How does a nanobody grip a surface where greasy side chains, charged groups and exposed backbone lie side by side? This site on a bacterial hydrogenase maturation protease poses that problem, with a valine-rich strand running into a stretch dotted with acidic residues. Every structure and effect on binding described here is computed, not measured.

Target: MKVLVMGLGNLLMNDDAVGVLAVQELKKLYRDTDTLRIIDGGTLGLDLIHYLEWADKLIIVDGVNLNLPAGTVVRIEGEDINVVFESKLSPHQMGLKDILLAAELIDCRPSDIVLFGIQTKNIDMEMNLSEEVKNNLPKLLDHVSKEIESFLR

Starting nanobody: QVQLVESVGGLVQPGDSLRLSCAASGPNFRLYSFAWFRQVPGKEREFVSHIGRAGKTNYADSVEGRFTISRDSAKRTVYLQMNTLAPEDTAAYYCAADIAGLLPPSSVSRYSSWGQGTLVTVSS

Numbering is sequential along each chain, with no antibody scheme. In the starting model, the nanobody's CDR1 lies by target Leu66, Asn67 and Glu86, its CDR2 by Glu79, Asp80 and Val83, and its CDR3 by Leu68, Val73, Arg75 and His143. All substitutions are in the nanobody, and each variant is compared with the parent sequence, the best design so far.

What does leucine 102 to valine do in CDR3?

Prediction: The variant scores below the parent sequence. Leucine rests against target Val73, Arg75 and His143, while the shorter valine trades Arg75 for Val74 and probably fills the space less well.

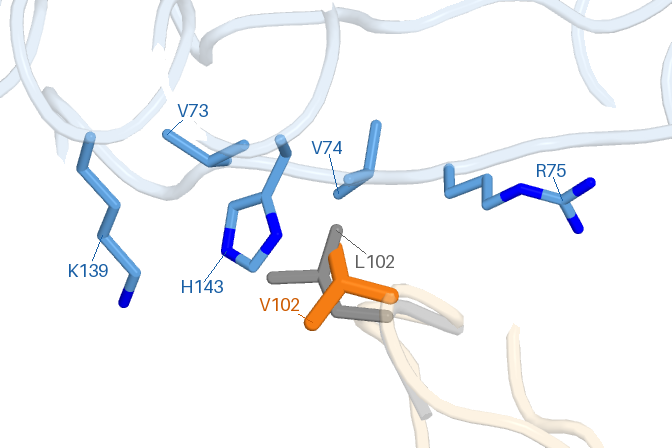
Leucine 102 to valine near target Val73, Arg75 and His143, with the old side chain gray, the new one orange and target residues blue. Each close-up shows one of several predicted models, with close polar atoms joined by dashes; the description keeps to bonds found in a majority of the models.

How does alanine 54 to tryptophan fare in CDR2?

Prediction: It is expected to impair binding. Alanine sits against target Glu79 and hydrogen-bonds through its backbone to Asp80. With tryptophan the complex cannot be modelled reliably, perhaps because so close an approach leaves no room for an indole ring.

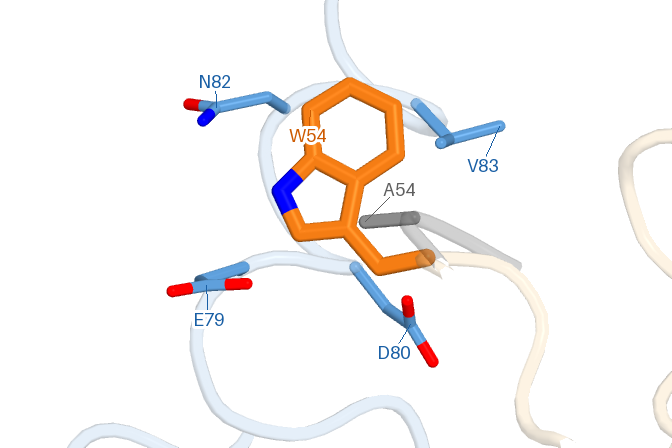
Alanine 54 to tryptophan beside target Glu79 and Asp80.

What about glycine 101 to proline, in CDR3?

Prediction: This scores far below the parent sequence. Glycine only grazes target Arg75, yet the variant has no dependable binding position. The loop may need a backbone shape or close fit that only glycine allows.

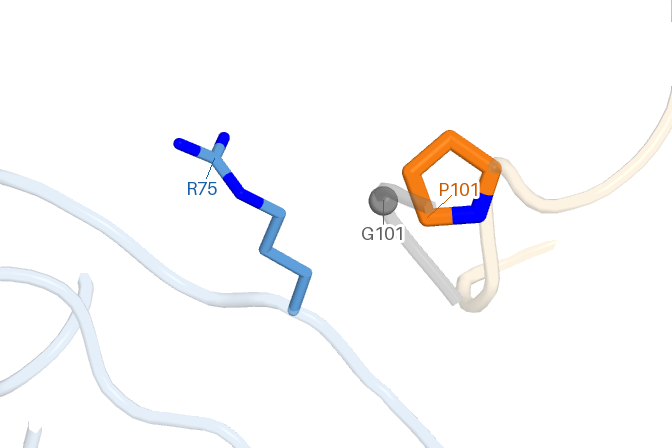
Glycine 101 to proline beside target Arg75.

What happens with isoleucine 99 to threonine, alanine 100 to tryptophan and leucine 102 to glutamine together?

Prediction: Modelled binding is severely impaired, and the nanobody's placement becomes uncertain. In the parent sequence, Ile99 touches target Leu68, Ala100 pairs backbones with Arg75, and Leu102 lies against Val73, Arg75 and His143. Making two greasy contacts polar and adding bulk between them could each do harm, but the effects cannot be separated.

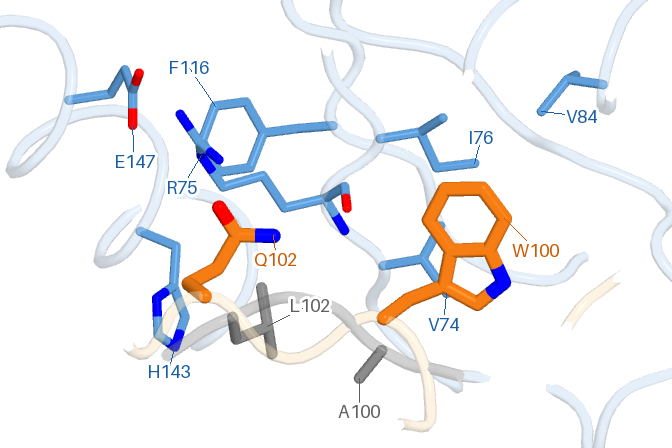
Alanine 100 to tryptophan and leucine 102 to glutamine, laid onto the earlier design's pose near target Val74, Arg75 and His143.

What follows from arginine 53 to leucine, in CDR2?

Prediction: It is predicted to improve binding and becomes the parent sequence. Leucine gives up the salt bridge to target Asp80 but keeps the backbone hydrogen bond to it and the packing against Asp80 and Val83. In this setting, a nonpolar contact seems to be worth more than the ion pair.

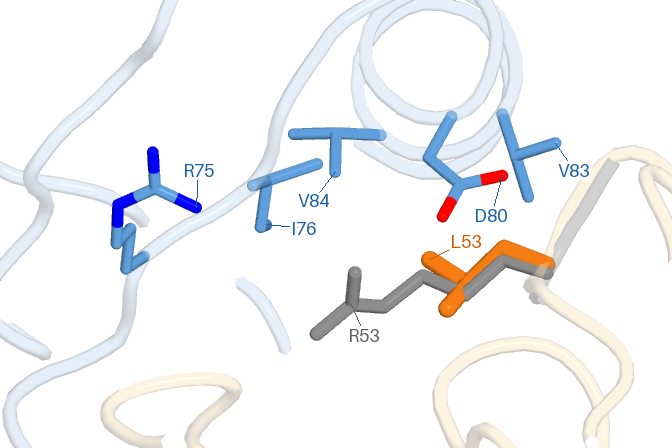
Arginine 53 to leucine near target Asp80 and Val83.

And leucine 53 to arginine with alanine 100 to aspartate and serine 109 to alanine?

Prediction: The variant scores about level with the parent sequence, which is retained. Arg53 restores the bridge to target Asp80, and Asp100 keeps the backbone bond to Arg75 while also touching Val74. Position 109 makes no lasting contact either way. Small gains and losses may cancel.

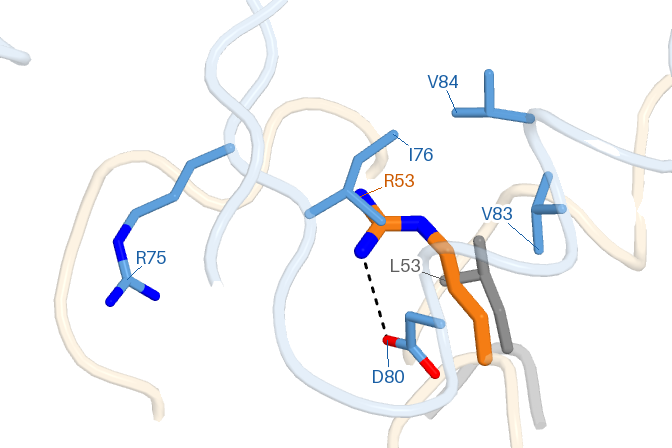
Leucine 53 to arginine near target Asp80 and Val83.

What is the effect of glycine 52 to arginine, in CDR2?

Prediction: It scores above the parent sequence and replaces it. Glycine scarcely reaches target Asp80. Arginine lies against Glu77 and Asp80, forms salt bridges with both and hydrogen-bonds to the Glu77 backbone. Its long, positive side chain appears well matched to this acidic patch.

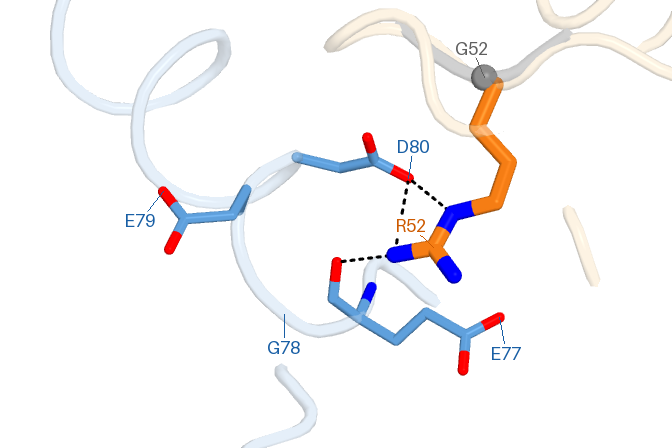
Glycine 52 to arginine near target Glu77 and Asp80.

How do arginine 52 to serine, alanine 100 to glutamine and glycine 101 to valine fare together?

Prediction: They are computed to impair binding greatly, leaving no trustworthy model of the complex. Serine cannot reproduce arginine's bridges to target Glu77 and Asp80, and the other two substitutions alter the loop beside Arg75. Any of them could contribute.

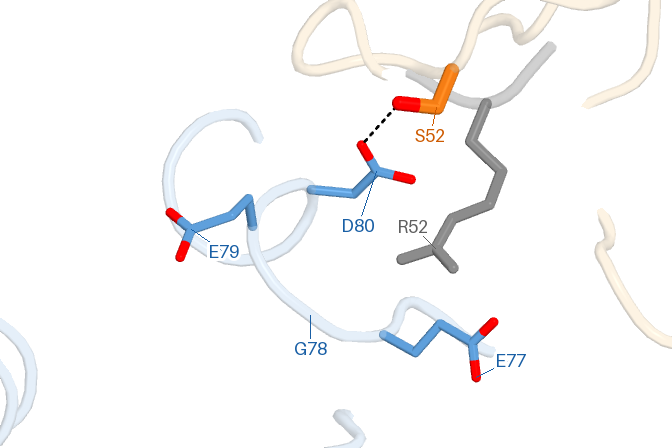
Arginine 52 to serine near target Glu77 and Asp80.

What comes of leucine 102 to tryptophan?

Prediction: The variant scores well below the parent sequence, by a wide margin. Leucine here touches target Val73 and His143, and tryptophan adds Val74, Arg75 and Phe116. Broader contact need not mean better fit, and the large ring may crowd the neighbouring loop residues.

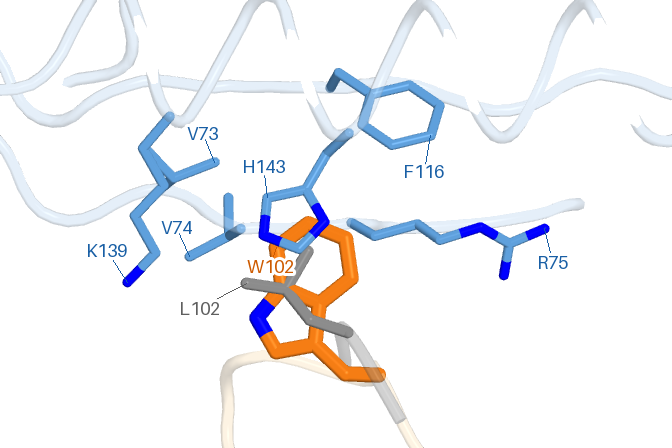
Leucine 102 to tryptophan among target Val73, Val74, Arg75, Phe116 and His143.

And leucine 102 to arginine?

Prediction: Expected binding is sharply impaired, with no clear docking position. A positive charge probably suits neither the nonpolar contact with target Val73 nor the nearby Arg75. Together with valine and tryptophan, this suggests that both shape and greasiness matter here.

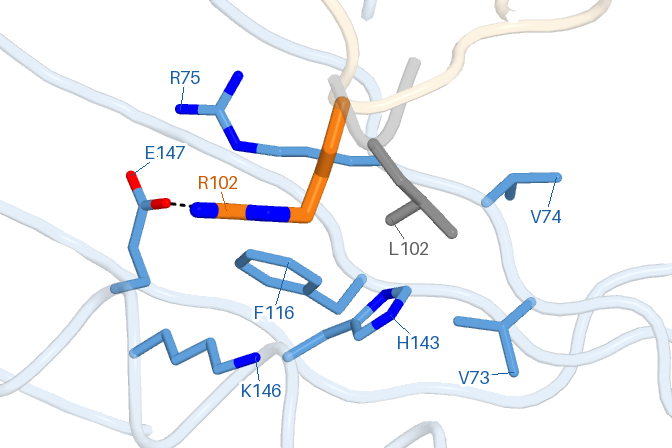
Leucine 102 to arginine near target Val73, Arg75 and His143.

What happens with leucine 53 to arginine, alanine 100 to leucine and leucine 103 to lysine?

Prediction: The combination is predicted to improve binding, and all three substitutions pass into the parent sequence. Arg53 gives up leucine's contact with target Val83 but bridges to Asp80 and hydrogen-bonds to the Arg75 backbone. Leu100 keeps its own backbone bond to Arg75, and position 103 still has no stable contact. CDR1 also shifts: Arg30 bonds to the backbone of target Val84 and Leu31 settles against that valine, while Asn28 lets go of target Asn67. No single substitution can take the credit, though the best residue at 53 may depend on its neighbours.

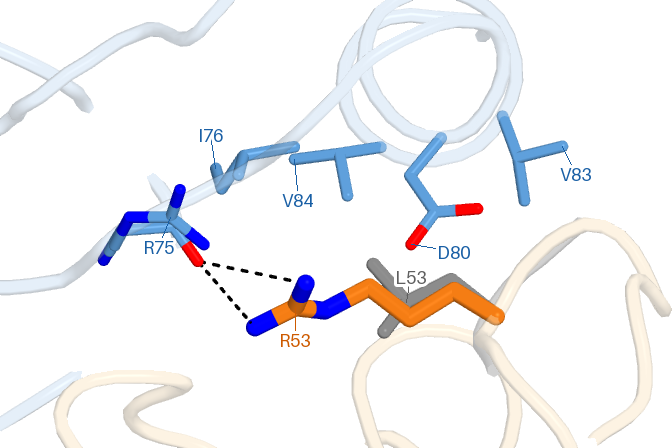
Leucine 53 to arginine near target Arg75, Asp80 and Val83.

What does arginine 52 to lysine do?

Prediction: It scores below the parent sequence. Lysine bridges to target Glu77 but loses arginine's packing, its bond to the Glu77 backbone and its bridge to Asp80. Nanobody Arg53 gains a backbone bond to Asp80, while Arg30 and Leu31 lose target Val84. Charge alone seems insufficient, as arginine's flat guanidinium group can engage more partners at once.

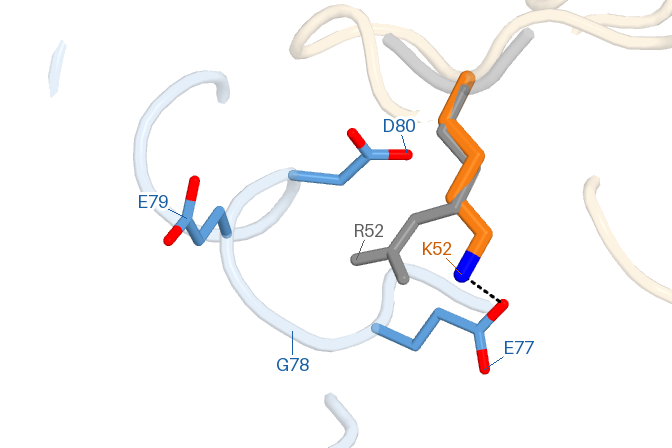
Arginine 52 to lysine near target Glu77 and Asp80.

What about arginine 52 to lysine with alanine 54 to asparagine and glycine 101 to tryptophan?

Prediction: This falls far below the parent sequence in predicted binding, and no convincing complex emerges. Beyond the lysine, it enlarges two small residues, one against target Glu79 and Asp80 and one by Arg75. Crowding at either could explain the further loss.

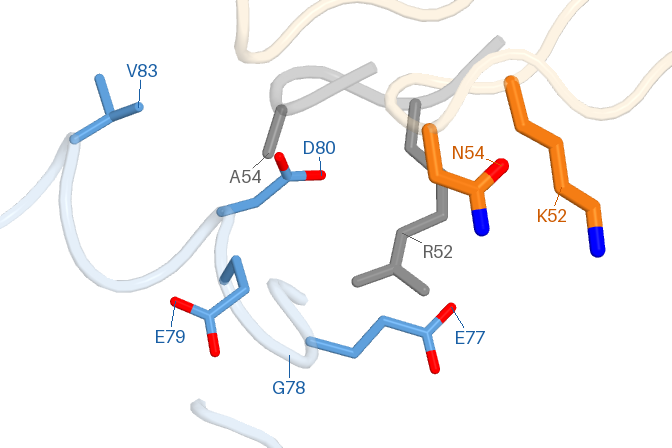
Arginine 52 to lysine and alanine 54 to asparagine near target Glu77, Glu79 and Asp80.

How do arginine 30 to lysine, leucine 100 to valine and glycine 101 to glutamine fare?

Prediction: Together they score far below the parent sequence. Arg30, in CDR1, hydrogen-bonds to the backbone of target Val83 and Val84, whereas lysine merely brushes Val83. Val100 keeps the backbone bond to Arg75, and Gln101 only skims Arg75 and Asp80. The lost bonds are a plausible cause, but so is the loss of glycine.

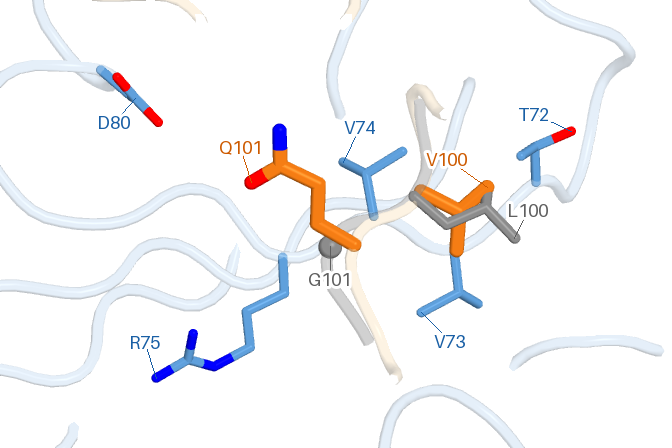
Leucine 100 to valine and glycine 101 to glutamine near target Val74, Arg75 and Asp80.

What follows from arginine 53 to phenylalanine?

Prediction: It is expected to impair binding. The ring rests against target Asp80 and Val83 but cannot supply the salt bridge or the bond to the Arg75 backbone. Nanobody Arg30 leaves the Val83 and Val84 backbone for a bridge to Glu86, and Leu31 slides from Val84 to Val83. Since leucine did well here earlier, ring shape or the changed surroundings may matter as much as the lost charge.

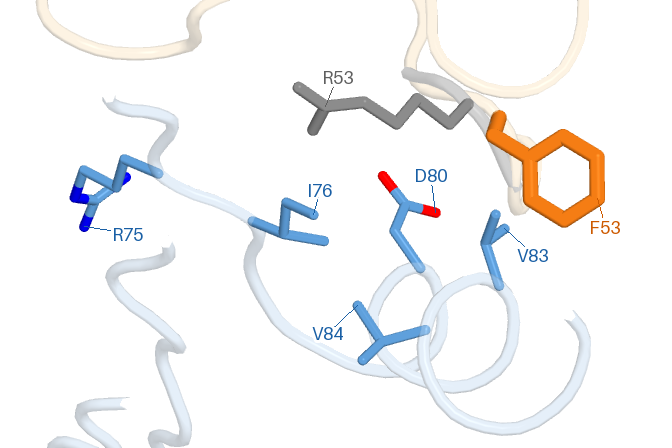
Arginine 53 to phenylalanine near target Arg75, Asp80 and Val83.

And leucine 100 to isoleucine?

Prediction: The variant scores below the parent sequence. The backbone bond to target Arg75 survives, but nanobody Leu102 loses touch with Arg75, and Arg30 loses its bond to Val84 while settling against Val83. Branching next to the backbone may nudge the loop, although the contacts at 100 itself do not explain the drop.

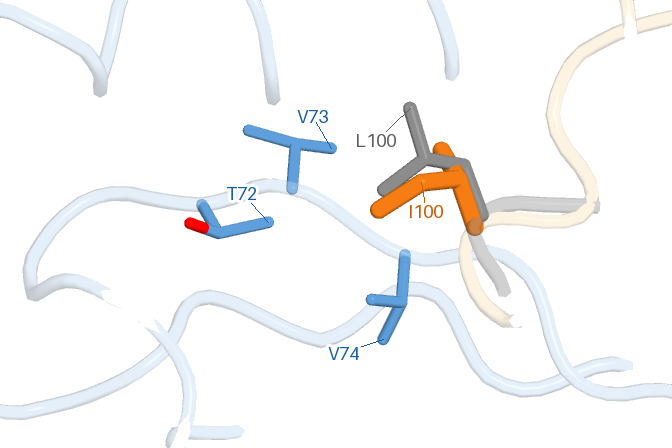
Leucine 100 to isoleucine near target Thr72, Val73 and Val74.

Which design is best overall?

Prediction: The one carrying glycine 52 to arginine, alanine 100 to leucine and leucine 103 to lysine, with position 53 back at its original arginine. It scores far above the starting nanobody, and its interface is modelled with confidence.

Final nanobody: QVQLVESVGGLVQPGDSLRLSCAASGPNFRLYSFAWFRQVPGKEREFVSHIRRAGKTNYADSVEGRFTISRDSAKRTVYLQMNTLAPEDTAAYYCAADILGLKPPSSVSRYSSWGQGTLVTVSS

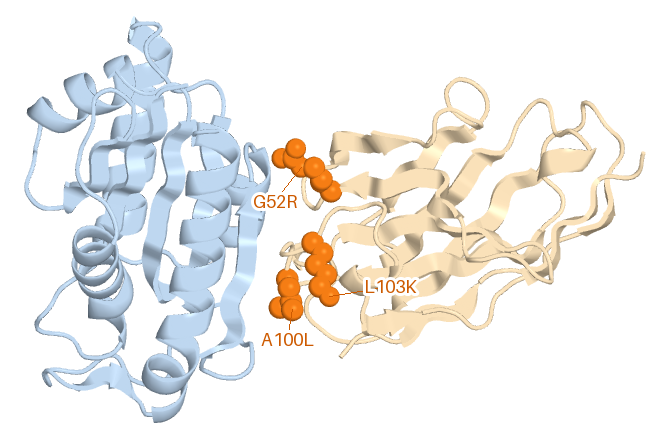
The whole final complex, with the target pale blue, the nanobody pale orange and side chains that differ from the start as orange spheres.

So what does this target want from a binder?

The predictions favor arginine at nanobody position 52, spanning target Glu77 and Asp80, where lysine falls short. Position 53 is more dependent on context: leucine wins before Arg52 is present, while the best design uses arginine and prefers it to phenylalanine. Ala54 is best left small, with its backbone bonded to target Asp80.

In CDR3, they favor leucine over isoleucine at 100, paired backbone to backbone with target Arg75, then glycine at 101 and leucine at 102 against Val73, Arg75 and His143. Nanobody Ile99 on target Leu68, Leu31 on Leu66 and Val84, and Arg30 on the Val83 and Val84 backbone complete the interface, though none is tested alone, nor is Lys103.

The changes to avoid are a bulky ring at 54, a shorter, bulkier or charged residue at 102, and replacement of Gly101, since every variant lacking that glycine is predicted to bind far more weakly.